The starting design was an 80-residue helical minibinder, modelled against a bacterial mRNA interferase with its fourth helix lying across the target's surface.

Target sequence: MKRGEIYYADLDPTAGNETKKIRPVVIISNNANNIAANTITIVPITSNVNKVYPFEVLLNSNDSGLSKTSKAQCHQIRTISKNRISNRKVQGIVSNLILSKINSALKLHLDLS

Starting binder: GREPTAEEFWERFQRGEYEAEKRALLEEFRTLLAAEGLPYDEAEAEAFLAENGRRGFADIDDLRDELNALFELKVLRARQ

Predicted structure:
């Protein structure tokens, strides 16, 4: 797993809820963490692109390797266990240009300069 | 009962079946705006929920997430 790779993850098992939200996610944690730790930090992706806020990044299908136009919801950043990645098959890898946009969206959300 | 589909949820939402939940969401949003000294427009907030419901969300938590995104946008714009 590397920064910029997209996988499907189980994001909604809180409190033992049987309703599962399997969603694509982009890995944003650095690769030293991604190699060593049992957790990774991700941004979820949705195909609901009616509005794309400044703390979100639009992804076309070539950007993400997914079948639909989508967006990275950088304000929904989460650190998750690697075991939430049910399918270890990479779905796509975002470009450095897209990573730069994600970095800017995260800086805005996290109030970083 | 089983969980509604997104279409079933939206139909029930439009019929007013989630009015208590909607009112709680709008009150949370109003309270957040007041804490930031920002204006609240109930008609605007209700139109926002109606527009986002058509996007295929399946529950109130999805609507809360979208309303929280709108709140964040309003705060960021006010800082500019």
């Amino acid at each position: 797993m590397k920064r910029g790779e997209i996988y499907y993850a189980d994001l909604d098992p809180t409190a033992g809820n049987e309703t599962k939200k399997i969603r694509p996610v982009v890995i944003i944690s650095n690769n030293a963490n991604n190699i060593a730790a049992n957790t990774i930090t991700i941004v979820p992706i949705t195909s609901n692109v009616n509005k794309v806020y400044p703390f979100e990044v639009l992804l076309n299908s070539n950007d993400s390797g997914l079948s639909k136009t989508s967006k990275a919801q950088c304000h929904q950043i989460r650190t998750i266990s690697k075991n939430r990645i049910s399918n270890r098959k990479v779905q796509g890898i975002v470009s450095n240009l897209i990573l730069s946009k994600i970095n800017s969206a995260l800086k805005l959300h996290l109030d970083l300069s | 009962g089983r969980e509604p589909t997104a279409e079933e949820f939206w139909e029930r939402f439009q019929r007013g079946e989630y009015e208590a939940e909607k009112r709680a969401l709008l009150e949370e949003f109003r309270t957040l705006l007041a804490a930031e000294g920002l204006p609240y427009d109930e008609a605007e907030a209700e139109a926002f929920l109606a527009e986002n419901g058509r996007r295929g969300f399946a529950d109130i938590d999805d609507l809360r997430d979208e309303l929280n995104a709108l709140f964040e946008l309003k705060v960021l714009r006010a800082r500019q």

Along that helix, the binder's A69, E72, L73 and L76 gathered around a target loop carrying Y53, P54 and F55. Binder E72 also hydrogen-bonded to target H109, and binder L76 reached target L108. Elsewhere, the binder's D59 and D62 formed salt bridges with target K21, while its F48, R55 and F57 rested against the target loop residues N48, N50 and K51. All structures and binding outcomes here were computed, not measured in an experiment.

The first mutant carried A69Q, and its predicted binding deteriorated. The binder's alanine, on helix 4, had nestled against target Y53 and F55. The glutamine could not be placed reliably, so the cause was unclear, though a longer side chain may have been hard to accommodate beside those rings.

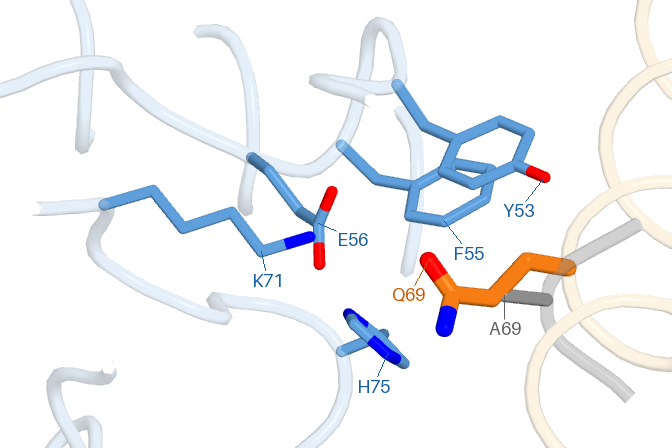
A69Q is shown with the old side chain in gray, the new one in orange, and target Y53, F55, E56, K71 and H75 in blue. These views use one predicted model apiece and draw its polar contacts as dashes; the text counts only contacts that most of the models share.

With L73D included, the binder was expected to outbind the starting design. The helix 4 leucine had touched target Y53, P54 and F55. Aspartate kept both aromatic neighbours and let go of the proline, while binder N52 gained a hydrogen bond to target N48. A charge is not an obvious match for aromatic rings, so the benefit may have come from a small shift in how the binder sat. L73D was carried forward.

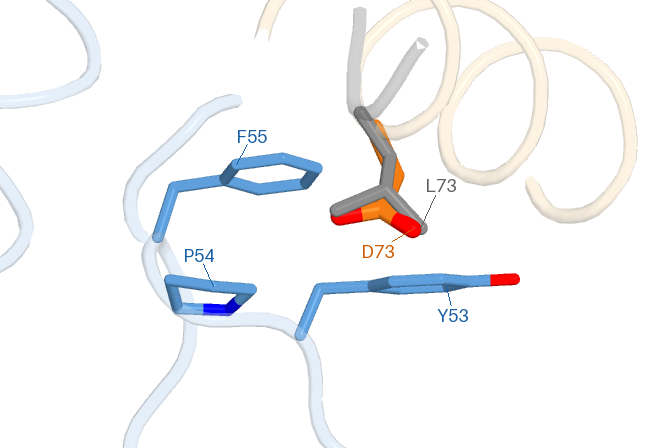
L73D is shown beside target Y53, P54 and F55.

Relative to the best design so far, A69H made the modelled interaction far weaker. The binder's alanine now lay against target H75 as well as Y53 and F55. Histidine had no dependable placement, but a rigid ring would plausibly struggle to fit among these other rings.

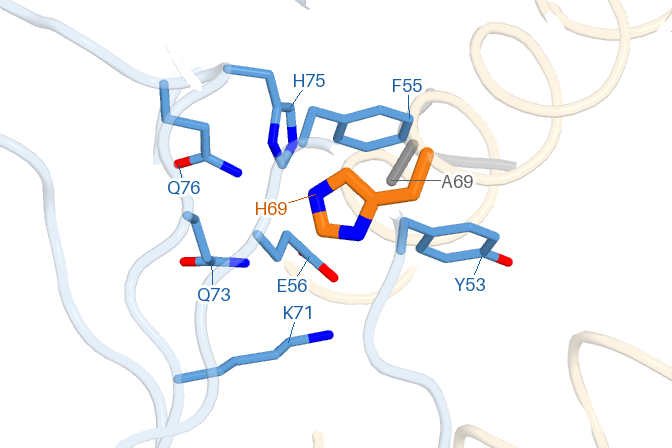
A69H is shown among target Y53, F55, H75 and their neighbours.

A69R, at the same site, was predicted to make the binder bind far worse. The model gave no trustworthy picture of what replaced alanine's contacts. Arginine is long and positively charged, so both crowding and repulsion from nearby target K71 were possible causes.

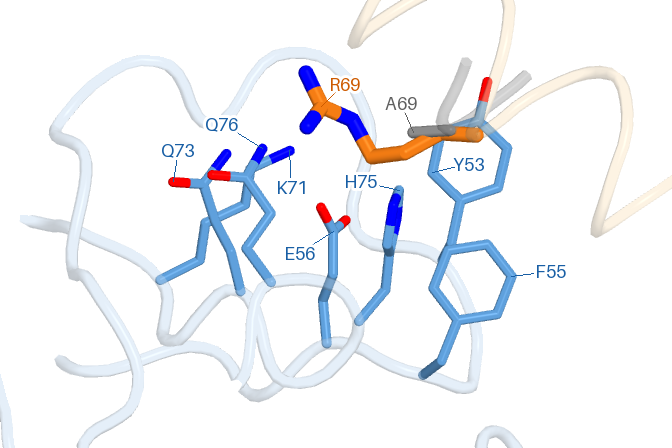
A69R is shown with target residues including Y53, F55, K71 and H75.

The A69E mutant was expected to bind on par with the best design so far. Glutamate preserved alanine's packing against target Y53, F55 and H75, and added a salt bridge to target K71 and hydrogen bonds to target Q73 and H75. It also came close to the like charge of target E56. A larger residue could therefore fit here, perhaps because its new polar partners offset the costs of bulk and repulsion. Alanine stayed.

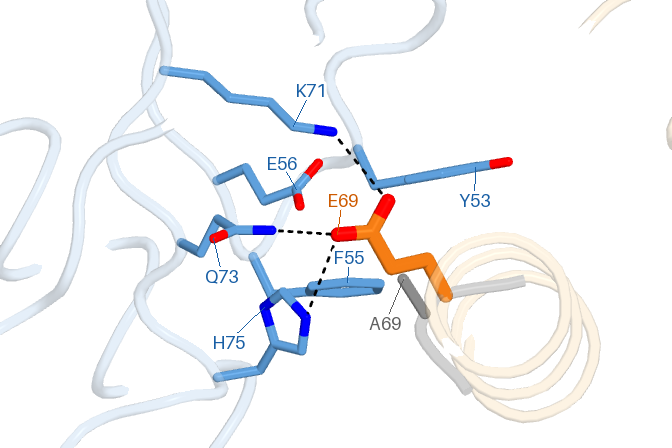
A69E is shown with target Y53, F55, E56, K71, Q73 and H75.

After E72D, computed binding deteriorated sharply. The binder's glutamate, on helix 4, had leaned on target F55 while hydrogen-bonding to target H109. Aspartate's position was uncertain. It has the same charge but is one methylene shorter, which suggested that reach mattered here.

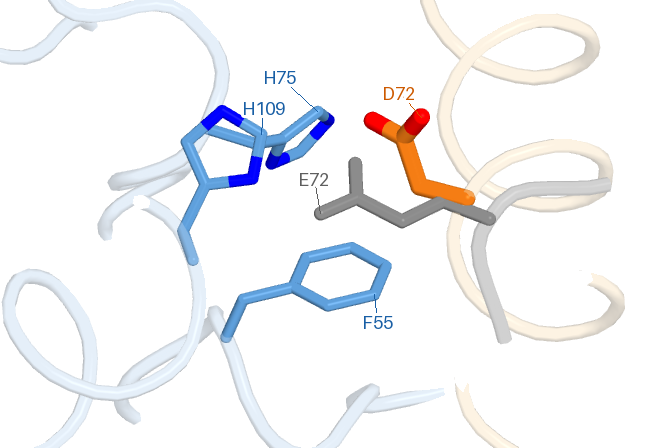
E72D is shown beside target F55, H75 and H109.

With E72K in place, the binder was predicted to underperform the best design so far. Lysine still lay against target F55 and touched target H109, but the hydrogen bond disappeared, as did the contact between binder A69 and target H75. Its long stem apparently reproduced glutamate's packing, while its tip could not stand in for the carboxylate.

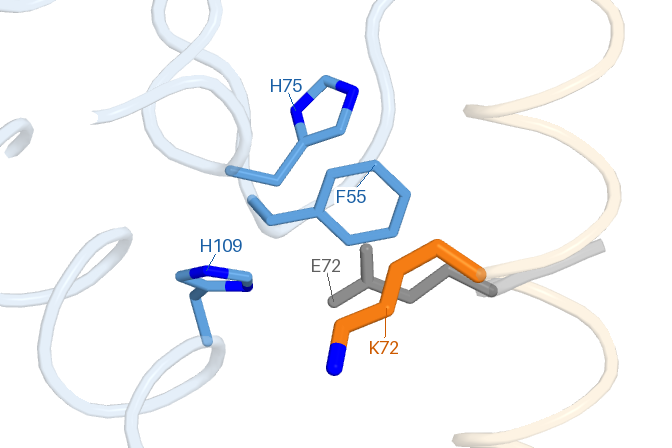
E72K is shown with target F55, H75 and H109.

Compared with the best design so far, E72F made the predicted interaction much weaker. Phenylalanine might seem a natural partner for target F55, yet it found no well-defined position. Its side chain also had no way to replace glutamate's hydrogen bond to target H109, a likely part of the cost.

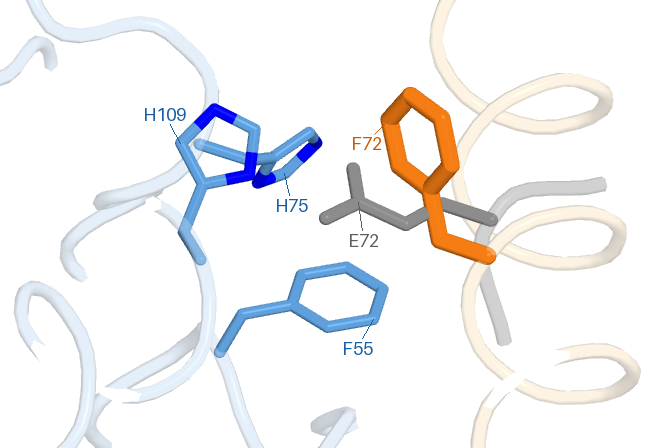
E72F is shown near target F55, H75 and H109.

A69L made the binder much worse at binding in the model. Leucine could not be confidently located in the niche that alanine had occupied among target Y53, F55 and H75. Hydrophobicity alone seemed insufficient, since leucine brought extra bulk without the polar partnerships available to glutamate.

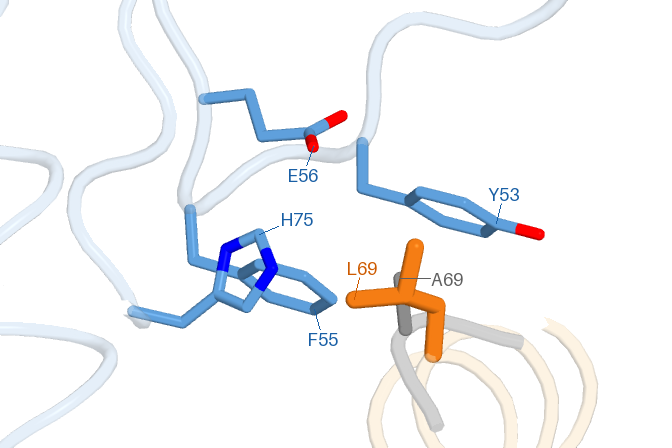
A69L is shown with target Y53, F55, E56 and H75.

The F48D mutant was predicted to bind more strongly than the best design so far. By this stage the phenylalanine, on binder helix 3, only grazed target Y53, and aspartate likewise just brushed target K51 and Y53. Binder E66 gained a hydrogen bond to target Y53, while binder N52 traded its bond to target N48 for packing against target N50. Replacing an underused hydrophobic ring with an acid near a lysine may have helped, although the direct contacts were too light to settle the matter. F48D was kept alongside L73D.

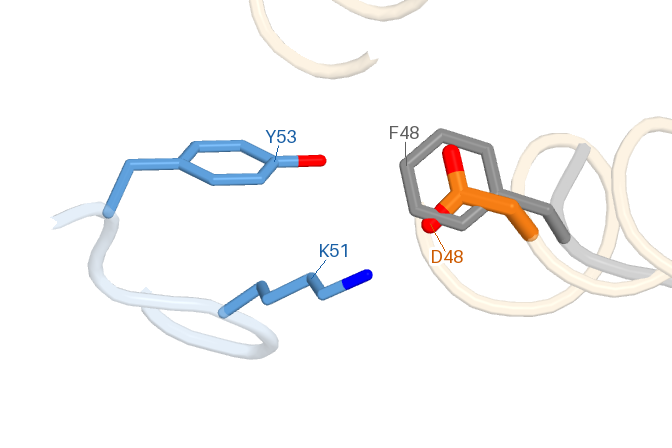
F48D is shown beside target K51 and Y53.

After R55G+F57V, predicted binding improved. The arginine on binder helix 3 had rested on target N50, whereas glycine only skimmed target S47 and N48. In the following binder loop, valine settled against target N48, which phenylalanine had hardly reached. Binder N52 now hydrogen-bonded to both target N48 and N50, while binder E66 lost its bond to target Y53 and sat close to target E56. Smaller side chains may have let this region approach the target loop more comfortably, but neither substitution was tested alone. Both were carried forward.

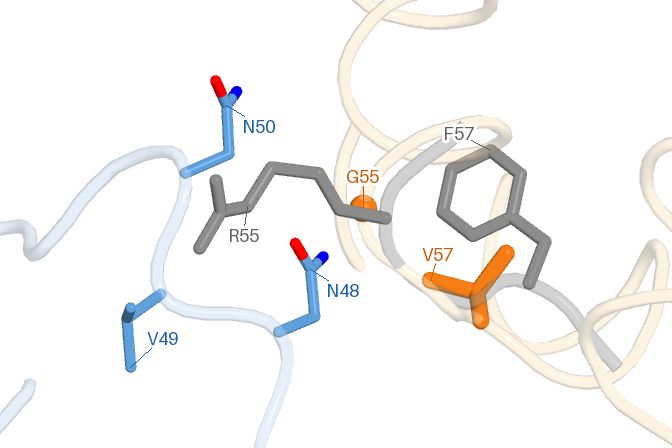
R55G+F57V is shown with target N48, V49 and N50.

With E3P+L76V included, the binder was expected to fall short of the best design so far. Near the binder's N-terminus, glutamate had touched target T19, and proline made no lasting contact. On helix 4, valine retained leucine's contact with target L108 but no longer reached target F55. Either loss could have been responsible.

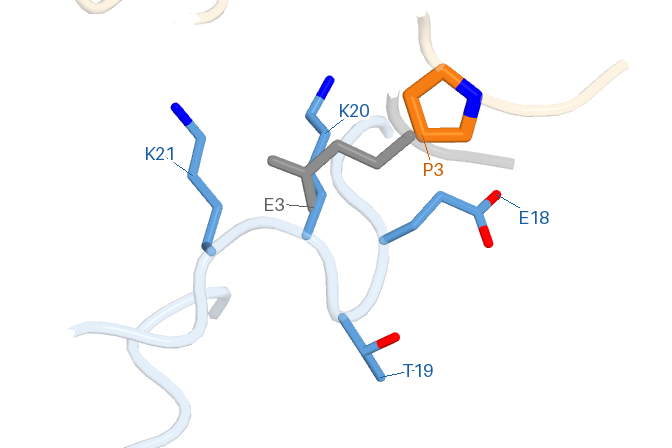
E3P is shown near target E18, T19, K20 and K21.

Relative to the best design so far, E72V+L76E weakened the computed interaction. Valine kept the contact with target F55 but gave up the hydrogen bond to target H109. The new glutamate at binder position 76 picked up a bond to that histidine, while losing leucine's packing on target F55 and L108. Binder E51 gained a salt bridge to target K51, but binder E66 and A69 lost their links to target Q73 and H75, respectively. Supplying the histidine's partner from the next helical turn apparently did not cover the losses.

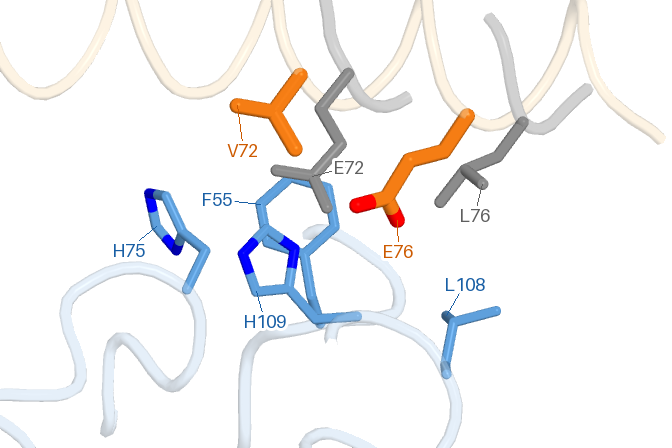
E72V+L76E is shown with target F55, H75, L108 and H109.

A69F+L76Y was predicted to make the binder bind far worse. Neither aromatic side chain had a reliable position where alanine and leucine had packed around target F55. Crowding at binder position 69 would fit the earlier mutants, but its effect could not be separated from that of the tyrosine.

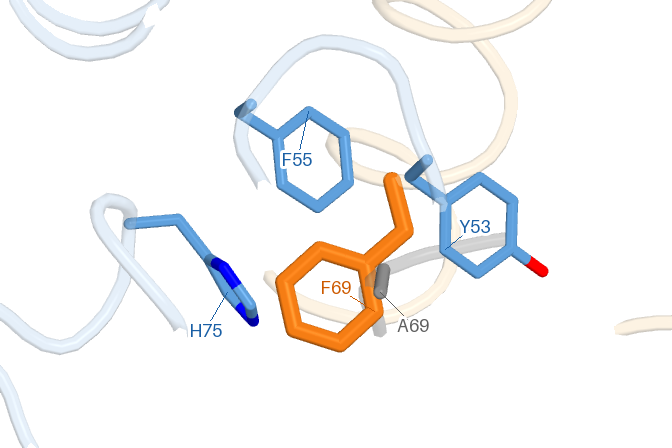
A69F is shown among target Y53, F55 and H75.

The D65Q+L76E mutant was expected to bind more weakly than the best design so far. On binder helix 4, glutamine kept aspartate's contact with target Q76 and added a hydrogen bond to it. Glutamate, replacing the binder's L76, still touched target L108 but lost target F55. That loss echoed L76V and seemed the likelier cause, though the pairing left it unproven.

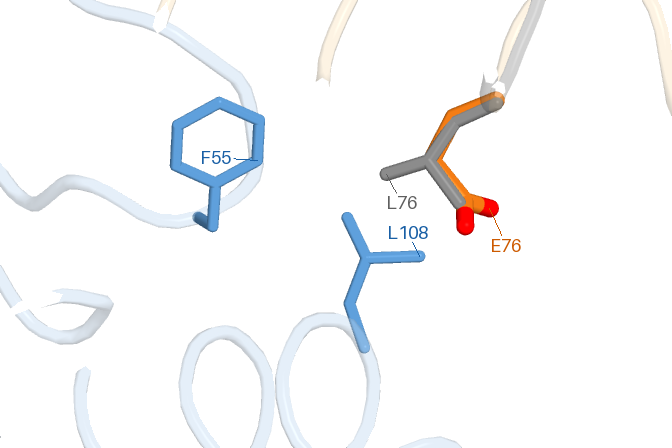
L76E is shown beside target F55 and L108.

Following N52L, modelled binding deteriorated greatly. The asparagine on binder helix 3 had hydrogen-bonded to target N48 and N50. Leucine made only glancing contact with target N48 and Y53, and binder V57 came away from target N48 too. The amide probably helped hold this whole stretch against the polar target loop.

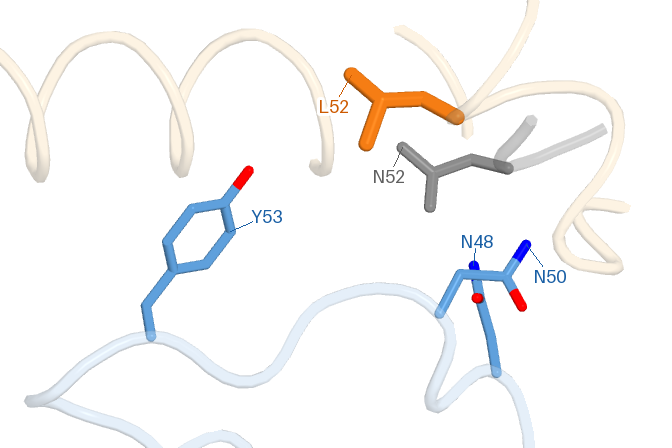
N52L is shown with target N48, N50 and Y53.

With L70I, the binder was predicted to trail the best design so far by a wide margin. The helix 4 leucine had packed against target Y53, which isoleucine scarcely met. Binder N52 and V57 also lost their links to target N48, and binder D62 lost its salt bridge to target R23. Isoleucine is the same size but branches nearer the backbone, and that difference in shape may have disturbed the seating of the wider interface.

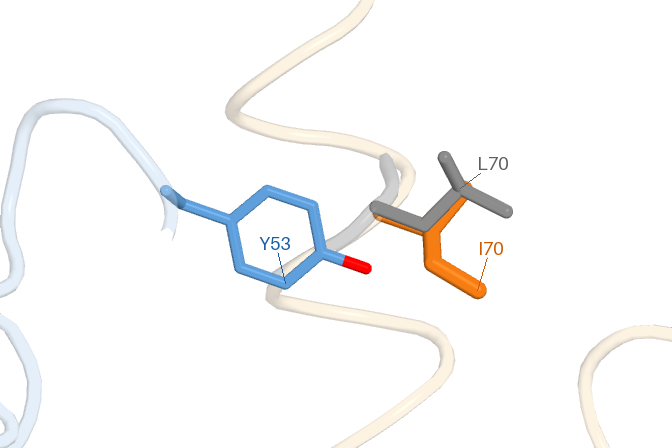
L70I is shown beside target Y53.

Against the best design so far, E66A+E72F made the predicted interaction far weaker. Alanine on binder helix 4 removed the like-charge encounter with target E56, but also a salt bridge to target K71 and a hydrogen bond to target Q73. Phenylalanine lay against target F55 and H75, with no bond to target H109. Binder N52, V57 and L70 lost contacts as well. Since E72F had already been very costly alone, the share due to E66A remained unknown.

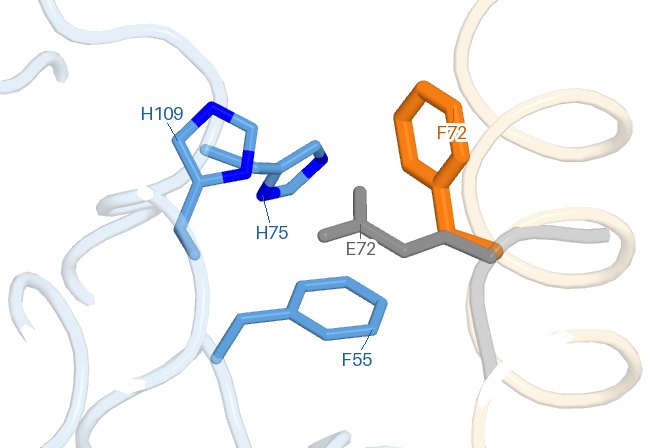
E72F, from the E66A+E72F mutant, is shown with target F55, H75 and H109.

The best design overall carried F48D+R55G+F57V+L73D. It was predicted to bind far better than the starting design, and its interface was modelled with confidence, including a salt bridge between binder D48 and target K51.

Final binder: GREPTAEEFWERFQRGEYEAEKRALLEEFRTLLAAEGLPYDEAEAEADLAENGRGGVADIDDLRDELNALFEDKVLRARQ

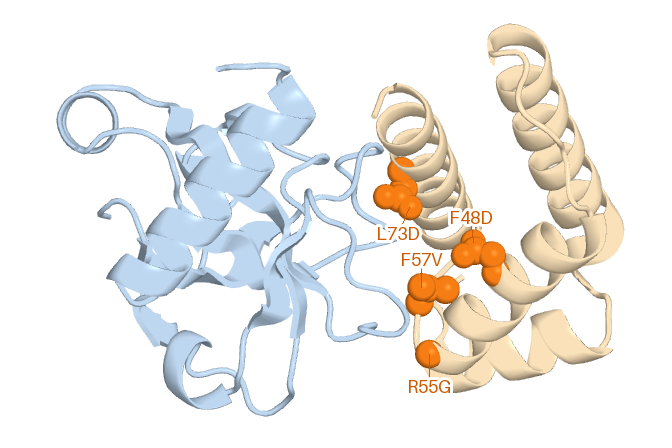
The final complex is shown with the target in pale blue, the binder in pale orange, and the side chains changed by F48D+R55G+F57V+L73D as orange spheres.

Taken together, the predictions favored a binder whose helix 4 fitted closely around target Y53 and F55. On the binder, that meant alanine at position 69, where glutamate was the only tested replacement to hold level, leucine rather than isoleucine at 70, and aspartate over leucine at 73. Position 72 did best with a glutamate able to reach target H109. Leucine also appeared preferable at binder position 76, spanning target F55 and L108, although it was only ever changed alongside another residue.

Around that core, the predictions favored the binder's N52 for hydrogen bonds to target N48 and N50, the small G55 and V57 as a pair, and an acid at position 48 facing target K51. The binder's acidic D59, D62 and E66 met the target's basic K21, R23 and K71, though their individual worth was not isolated. The changes to avoid on the binder were bulk without compensating polar contacts at 69, a shorter, positive or hydrophobic residue at 72, branching near the backbone at 70, and a hydrophobic replacement for the amide at 52.